# Fitting a nanobody to the helical face of KhpA

The surface we are looking at is mostly helix. It offers leucines, alanines and an isoleucine, along with a histidine, an asparagine and some arginines. It belongs to our target, the RNA-binding protein KhpA from Actinomycetota, and the binder covering it is a nanobody.

Here is the target: MLSAALEHLVKGIVDHPDEVRITSATSPRGEVLEVRVHPDDRGRVIGRGGRNAKALRTLIGALAGSRRVRVDVADD

And here is the starting design: QWQLVESGGGLVQAGGSLRLSCTASGFTGIMLLTAWYRQTAGNEREWVAFIQYGGGAEYAKSVKGRFTISRDNAKNTVYLQMNSLKPEDTAVYYCATLALFRRTRELGVYWGQGTPVTVSS

Folding the sequences together gives this model.
Amino acid sequence: MLSAALEHLVKGIVDHPDEVRITSATSPRGEVLEVRVHPDDRGRVIGRGGRNAKALRTLIGALAGSRRVRVDVADD
Amino acid sequence: QWQLVESGGGLVQAGGSLRLSCTASGFTGIMLLTAWYRQTAGNEREWVAFIQYGGGAEYAKSVKGRFTISRDNAKNTVYLQMNSLKPEDTAVYYCATLALFRRTRELGVYWGQGTPVTVSS
Repeated sequence: MLSAALEHLVKGIVDHPDEVRITSATSPRGEVLEVRVHPDDRGRVIGRGGRNAKALRTLIGALAGSRRVRVDVADD
Repeated sequence: QWQLVESGGGLVQAGGSLRLSCTASGFTGIMLLTAWYRQTAGNEREWVAFIQYGGGAEYAKSVKGRFTISRDNAKNTVYLQMNSLKPEDTAVYYCATLALFRRTRELGVYWGQGTPVTVSS
């Protein structure tokens, strides 16, 4: 549910939507959703001053409720 | 400049129906994902439903089968049809949207002011 929502959102802001991948890792400390995109899109996902990444984290966090969920934008 | 405006709240008897609207007045971008939340006195905000720009919708277990979320992209409006209302549905209902501004390709999360719903027994 959250990973599919995040995938949809990221595909809406990138130039290479076919390259968007969301991976999920679950641990006792919570869930991490890792966003991977085409290298040319990484700056788009982060946004000026990190604005886009912050907006994504805010919305996903609100949808998660009491669940511990983090959103990471992968390097590389 | 632009804002989310909820409407349609009110007082209704148990078993009744209400339709809430969330409209992005003065908005020139895209509402990529719009969600409804609700908050009762003394409690944290609870997620109710969301709808993606392409129409995919998800519901919290407590409302599935009774509430329906829909969108009219031409009007920048998201609706929440609430049927078979119970006193437990009494809350202030807020909409939130992840907005995409096309020119800048920037994202922002915006909340409405809330619309109160009271379901009497």

Every structure and every effect on binding here is a computational prediction, not a measurement. Residues are numbered sequentially along each chain, without an antibody scheme. Each trial mutates the running best binder and is judged against it.

## Trial 1: E106D

Here we examine E106D, in CDR3. Predicted binding is enhanced, and this becomes the running best. The binder's Glu106 forms a salt bridge with target Arg51. Aspartate keeps that bridge and also pairs with target Arg48, so the shorter side chain seems to place its charge better.

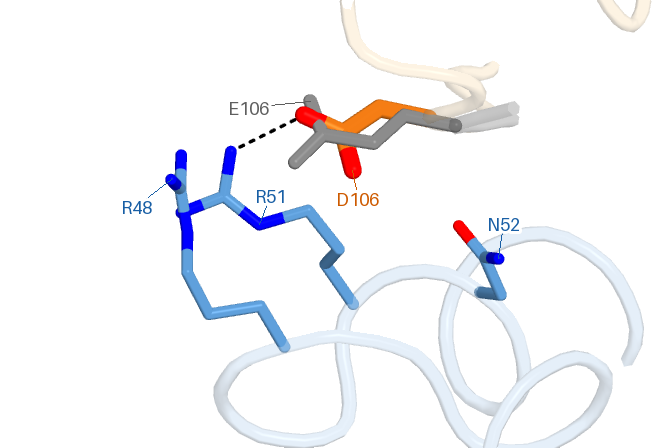
E106D beside target Arg48, Arg51 and Asn52, with the old side chain gray, the new one orange and target residues blue. The close-ups each come from a single predicted structure, whose polar contacts are dashed; the text counts only contacts that most of the models share.

## Trial 2: R105Y/L107S

In silico, R105Y/L107S should lower affinity sharply, so we leave it behind. In CDR3, Arg105 pairs with target Asp15, while Leu107 rests against target Ile13, Asn52 and Leu56. The variant cannot be placed reliably. Losing leucine's hydrophobic bulk is a plausible cause, but we cannot separate the mutations.

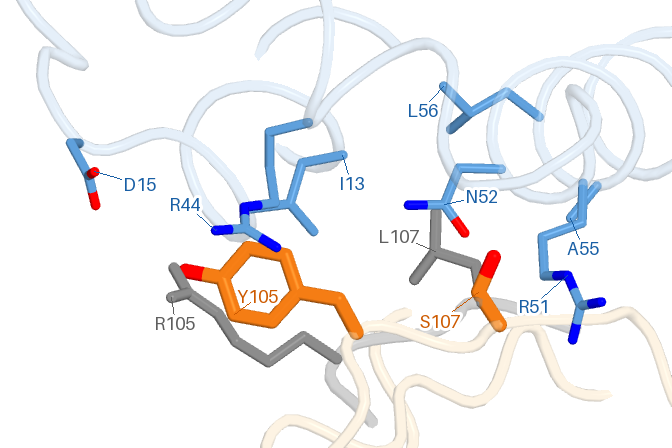
R105Y/L107S laid onto the earlier design's pose, near target Ile13, Asp15, Arg44, Asn52 and Leu56.

## Trial 3: D106Q

With D106Q in place, predicted binding falls, and Asp106 stays. Glutamine is polar but neutral, so it cannot form salt bridges with target Arg48 and Arg51. That is a chemical inference, since the variant's pose is uncertain.

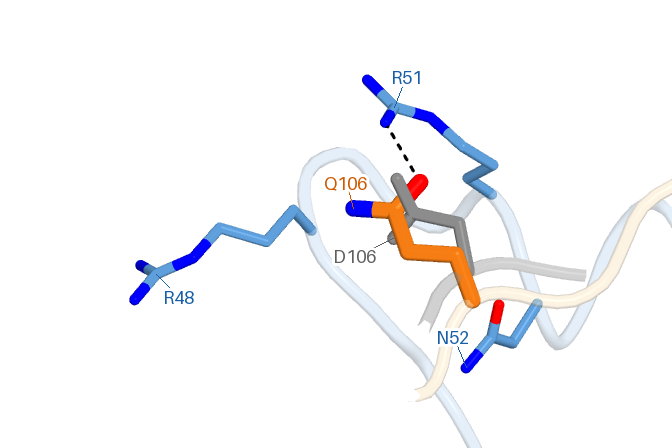
D106Q with target Arg48, Arg51 and Asn52.

## Trial 4: V109T

Now we examine V109T, in CDR3. Modelled binding is diminished, so we keep valine, which lies against target Ala55 and Thr58. Threonine hydrogen-bonds to the Ala55 backbone and touches Thr58 and Leu59, while binder Asp106 loses its bridge to target Arg48. The new bond apparently fails to compensate, even with binder Trp111 now meeting target Ala62.

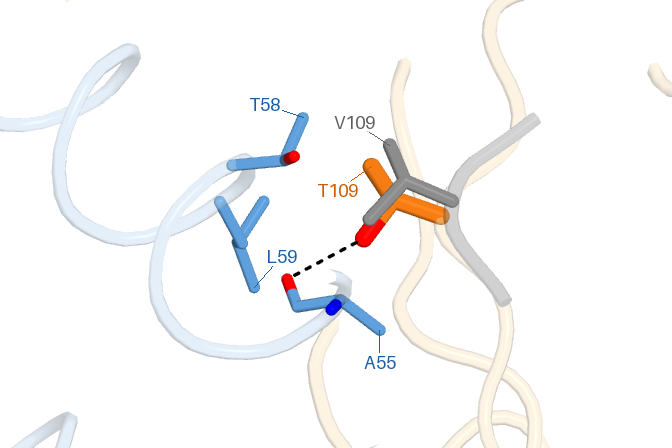
V109T with target Ala55, Thr58 and Leu59.

## Trial 5: F50I

By computation, F50I in CDR2 should lower affinity, and we set it aside. The ring of Phe50 covers target Met1, Ala5 and Leu63, which isoleucine only grazes. Binder Trp111 again picks up target Ala62, but the ring's reach seems to matter more.

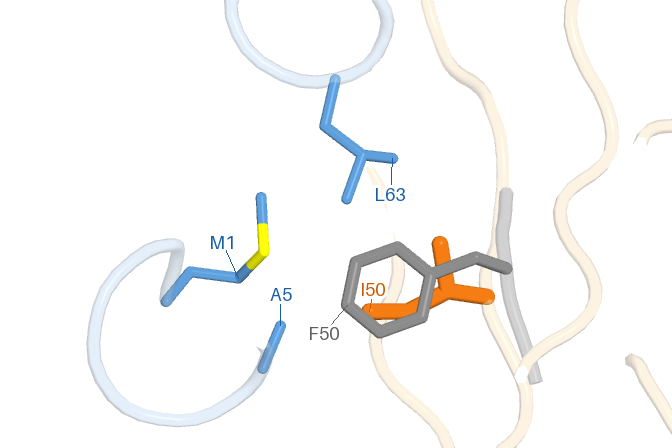
F50I with target Met1, Ala5 and Leu63.

## Trial 6: L98I

With L98I in CDR3, predicted binding stays about level, and the running best keeps leucine. Both isomers contact target Leu9, Ala55 and Leu59. Isoleucine adds target Leu56, and binder Leu33 reaches target Ala5, so notice that extra contacts need not bring a gain.

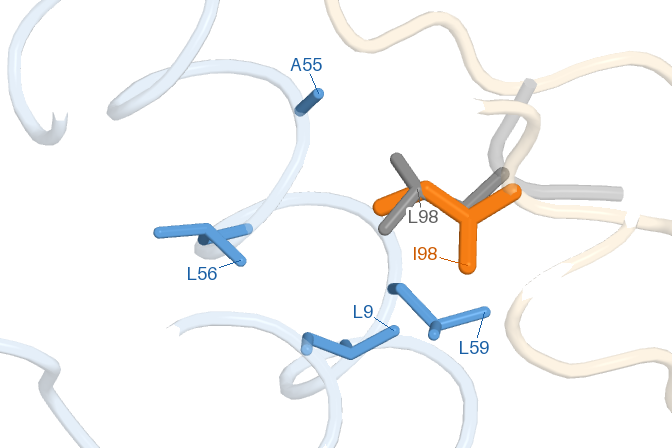
L98I with target Leu9, Ala55, Leu56 and Leu59.

## Trial 7: L32R/R105G

Here we examine L32R/R105G. Computed binding is enhanced, and both mutations carry forward. In CDR1, Leu32 only brushes target Leu9 and Ile13, and arginine sits just as lightly by His8, Leu9 and Gly12.

In CDR3, Arg105 pairs with target Asp15 but also presses against the positively charged target Arg44. Glycine gives up both interactions and has a backbone hydrogen bond to target Asn52. Relief of repulsion may help, though neither mutation can take the credit alone.

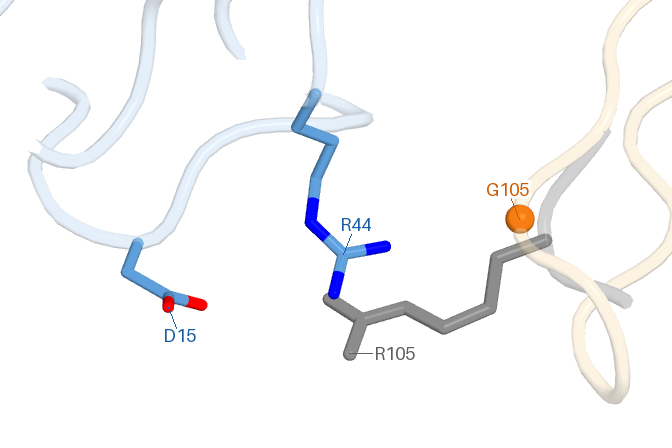
R105G with target Asp15 and Arg44.

## Trial 8: G105S

In silico, G105S should reduce affinity, so glycine stays. Both residues make the same backbone hydrogen bond to target Asn52, and the contacts do not explain the difference. Perhaps the loop prefers backbone angles that glycine adopts more easily.

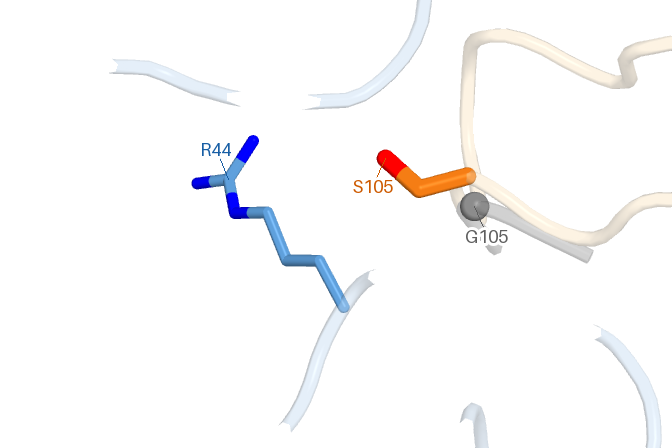
G105S with target Arg44.

## Trial 9: D106L

With D106L in place, expected binding falls, and we discard it. Leucine still leans on target Arg51, but the salt bridges to Arg48 and Arg51 are gone. Packing alone seems a poor substitute for charge.

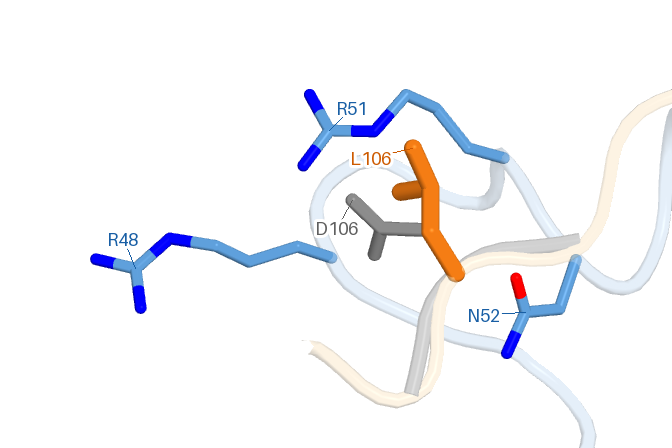
D106L with target Arg48, Arg51 and Asn52.

## Trial 10: R32Q

Next we examine R32Q. Predicted binding is diminished, and arginine remains. Arg32 skims target His8, Leu9 and Gly12; glutamine skims only Leu9 and Gly12, while binder Gln52 gains a hydrogen bond to His8. Such faint contacts at position 32 leave the preference unexplained.

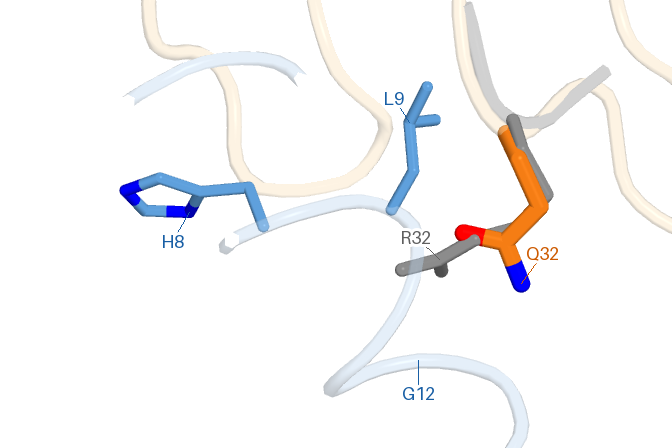
R32Q with target His8, Leu9 and Gly12.

## Trial 11: D106G

In the model, D106G should lower affinity, so the running best stands. Glycine has nothing to offer target Arg48 and Arg51, and it hardly reaches Asn52. As with glutamine and leucine, the missing negative charge is the likely cost.

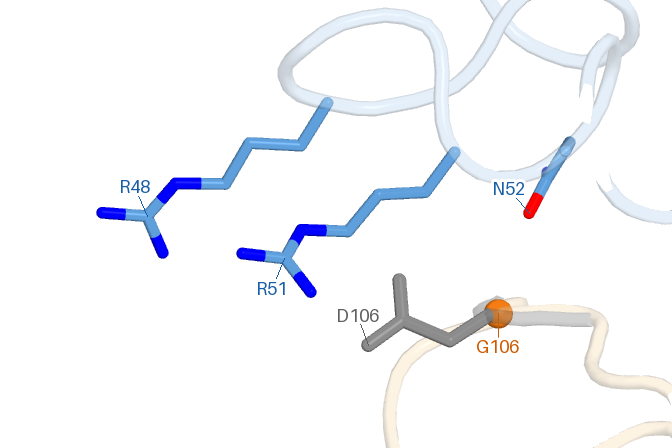
D106G with target Arg48, Arg51 and Asn52.

## Trial 12: D106Y/V109M

With D106Y/V109M in place, predicted binding falls steeply, and we keep neither. Tyrosine lies against target Arg51 without aspartate's salt bridges. Binder Val109 now spans target Ala55, Thr58 and Leu59, whereas methionine holds only Leu59. Either loss, or both, could be responsible.

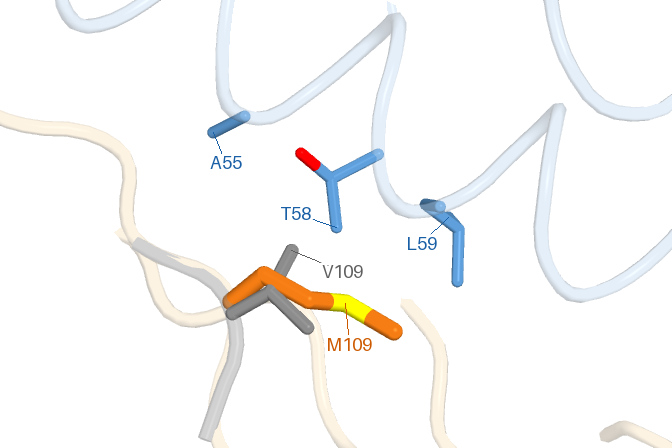
V109M with target Ala55, Thr58 and Leu59.

## Trial 13: L33V

Here we examine L33V, in CDR1. Modelled binding is greatly diminished, so leucine stays. Leu33 contacts target Leu9, Leu59 and Leu63. Valine, one carbon smaller, misses Leu63, and binder Asp106 also loses its bridge to target Arg48. This suggests that a small packing change can unsettle other parts of the interface.

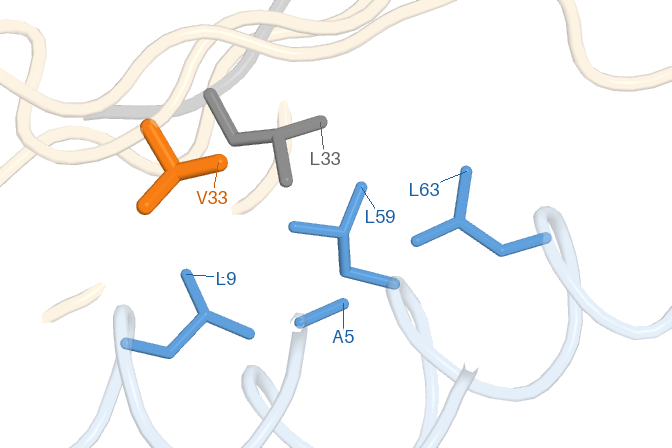
L33V with target Ala5, Leu9, Leu59 and Leu63.

## Trial 14: Q52Y

In silico, Q52Y in CDR2 should raise affinity substantially, and it joins the running best. Gln52 rests on target His8. Tyrosine keeps that contact, extends over target Ala5 and hydrogen-bonds to its backbone. A broad ring tipped with a hydroxyl probably suits this spot, where a small alanine leaves the helix backbone accessible.

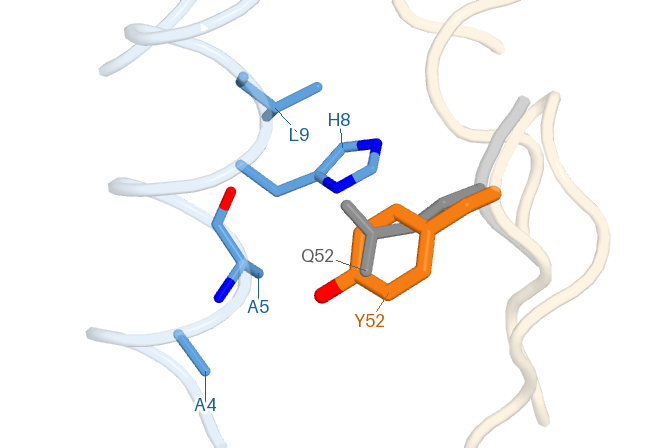
Q52Y with target Ala4, Ala5, His8 and Leu9.

## Trial 15: Y52A

With Y52A in place, computed binding drops a long way, and we retain tyrosine. Alanine still touches target His8 but loses the packing and hydrogen bond at Ala5. Binder Arg32 also loses its hydrogen bond to the His8 backbone. New packing by binder Arg32, Leu33 and Tyr37 does not make up the difference, which supports our reading of the tyrosine.

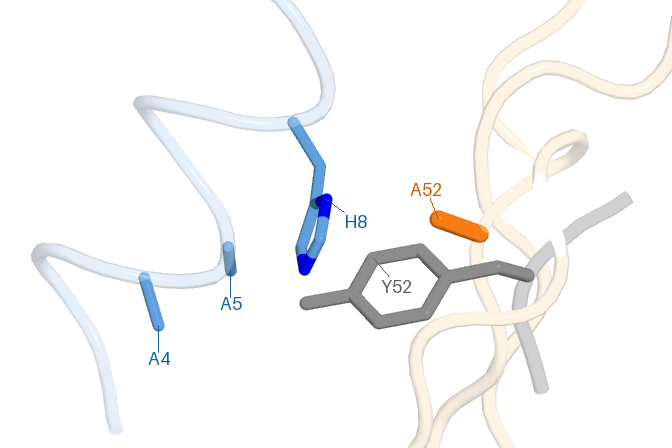
Y52A with target Ala4, Ala5 and His8.

## Trial 16: A35M

Now we examine A35M, in CDR1. Predicted binding is essentially unaffected, and alanine stays. Ala35 scarcely meets target Leu63, while methionine settles against Ala62 and Leu63. Meanwhile, the hydrogen bond to the Leu63 backbone passes from binder Tyr37 to Trp47, and binder Glu58 leaves target Met1. The gains and losses may simply cancel.

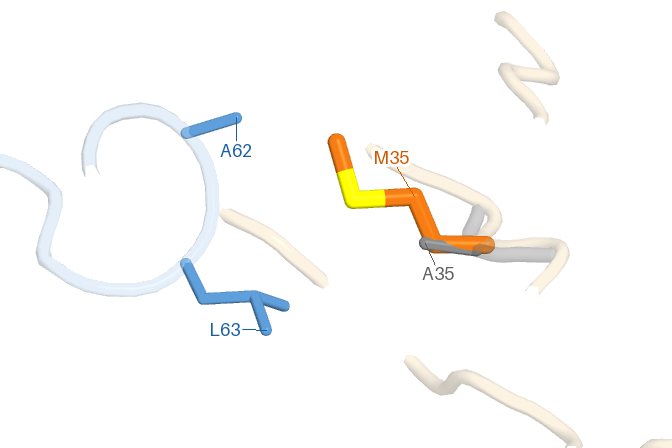
A35M with target Ala62 and Leu63.

## Trial 17: R32Y/L98V

By computation, R32Y/L98V should lower affinity markedly, and neither mutation is kept. Tyrosine preserves arginine's hydrogen bond to the target His8 backbone, adds one to the Gly12 backbone, and lies along His8, Leu9 and Gly12. Valine keeps target Leu9 and Leu59 but lets go of Ala55 and Leu56.

Elsewhere in CDR3, Leu100 loses target Ile13, Asp106 loses target Arg48, and Val109 loses target Leu59. A loosened loop may outweigh the tyrosine's contacts, though we cannot say which mutation causes it.

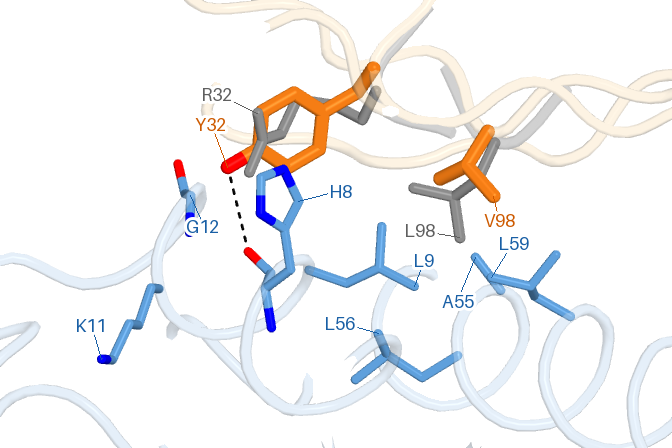
R32Y/L98V with target His8, Leu9, Gly12, Ala55, Leu56 and Leu59.

## What this target wants from a binder

The best design overall comes from trial 14 and carries L32R/Q52Y/R105G/E106D. Its interface is modelled with confidence, and it is predicted to bind far better than the start.

Here is its sequence: QWQLVESGGGLVQAGGSLRLSCTASGFTGIMRLTAWYRQTAGNEREWVAFIYYGGGAEYAKSVKGRFTISRDNAKNTVYLQMNSLKPEDTAVYYCATLALFRRTGDLGVYWGQGTPVTVSS

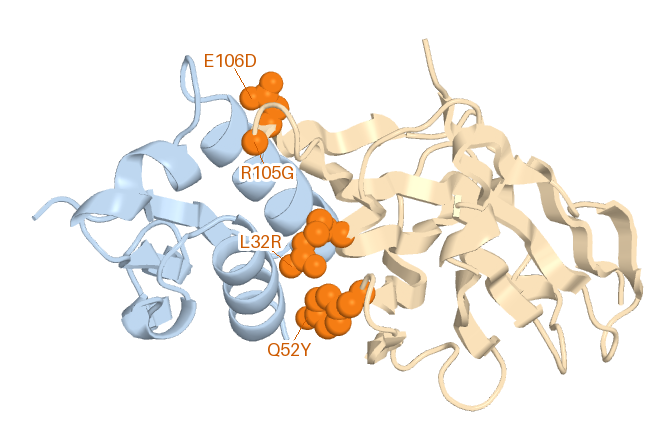
The whole final complex, with the target pale blue, the binder pale orange and the side chains that differ from the start as orange spheres.

The predictions favor well-fitted hydrophobic side chains over the target's helices: binder Leu33, Phe50 and Val109, with leucine or isoleucine at 98. Binder Leu107 shares in that packing, although it is never tested alone.

Around this core, they favor tyrosine at binder position 52, against target Ala5 and His8, and aspartate at 106, facing target Arg48 and Arg51. They also prefer arginine to glutamine at binder position 32 and glycine to serine at 105, for less clear reasons.

Extra bulk at binder position 35 brings no clear predicted benefit. What the predictions tell us to avoid is shrinking the side chains at 33, 50 or 52, putting polar threonine at 109, and giving up the negative charge at 106.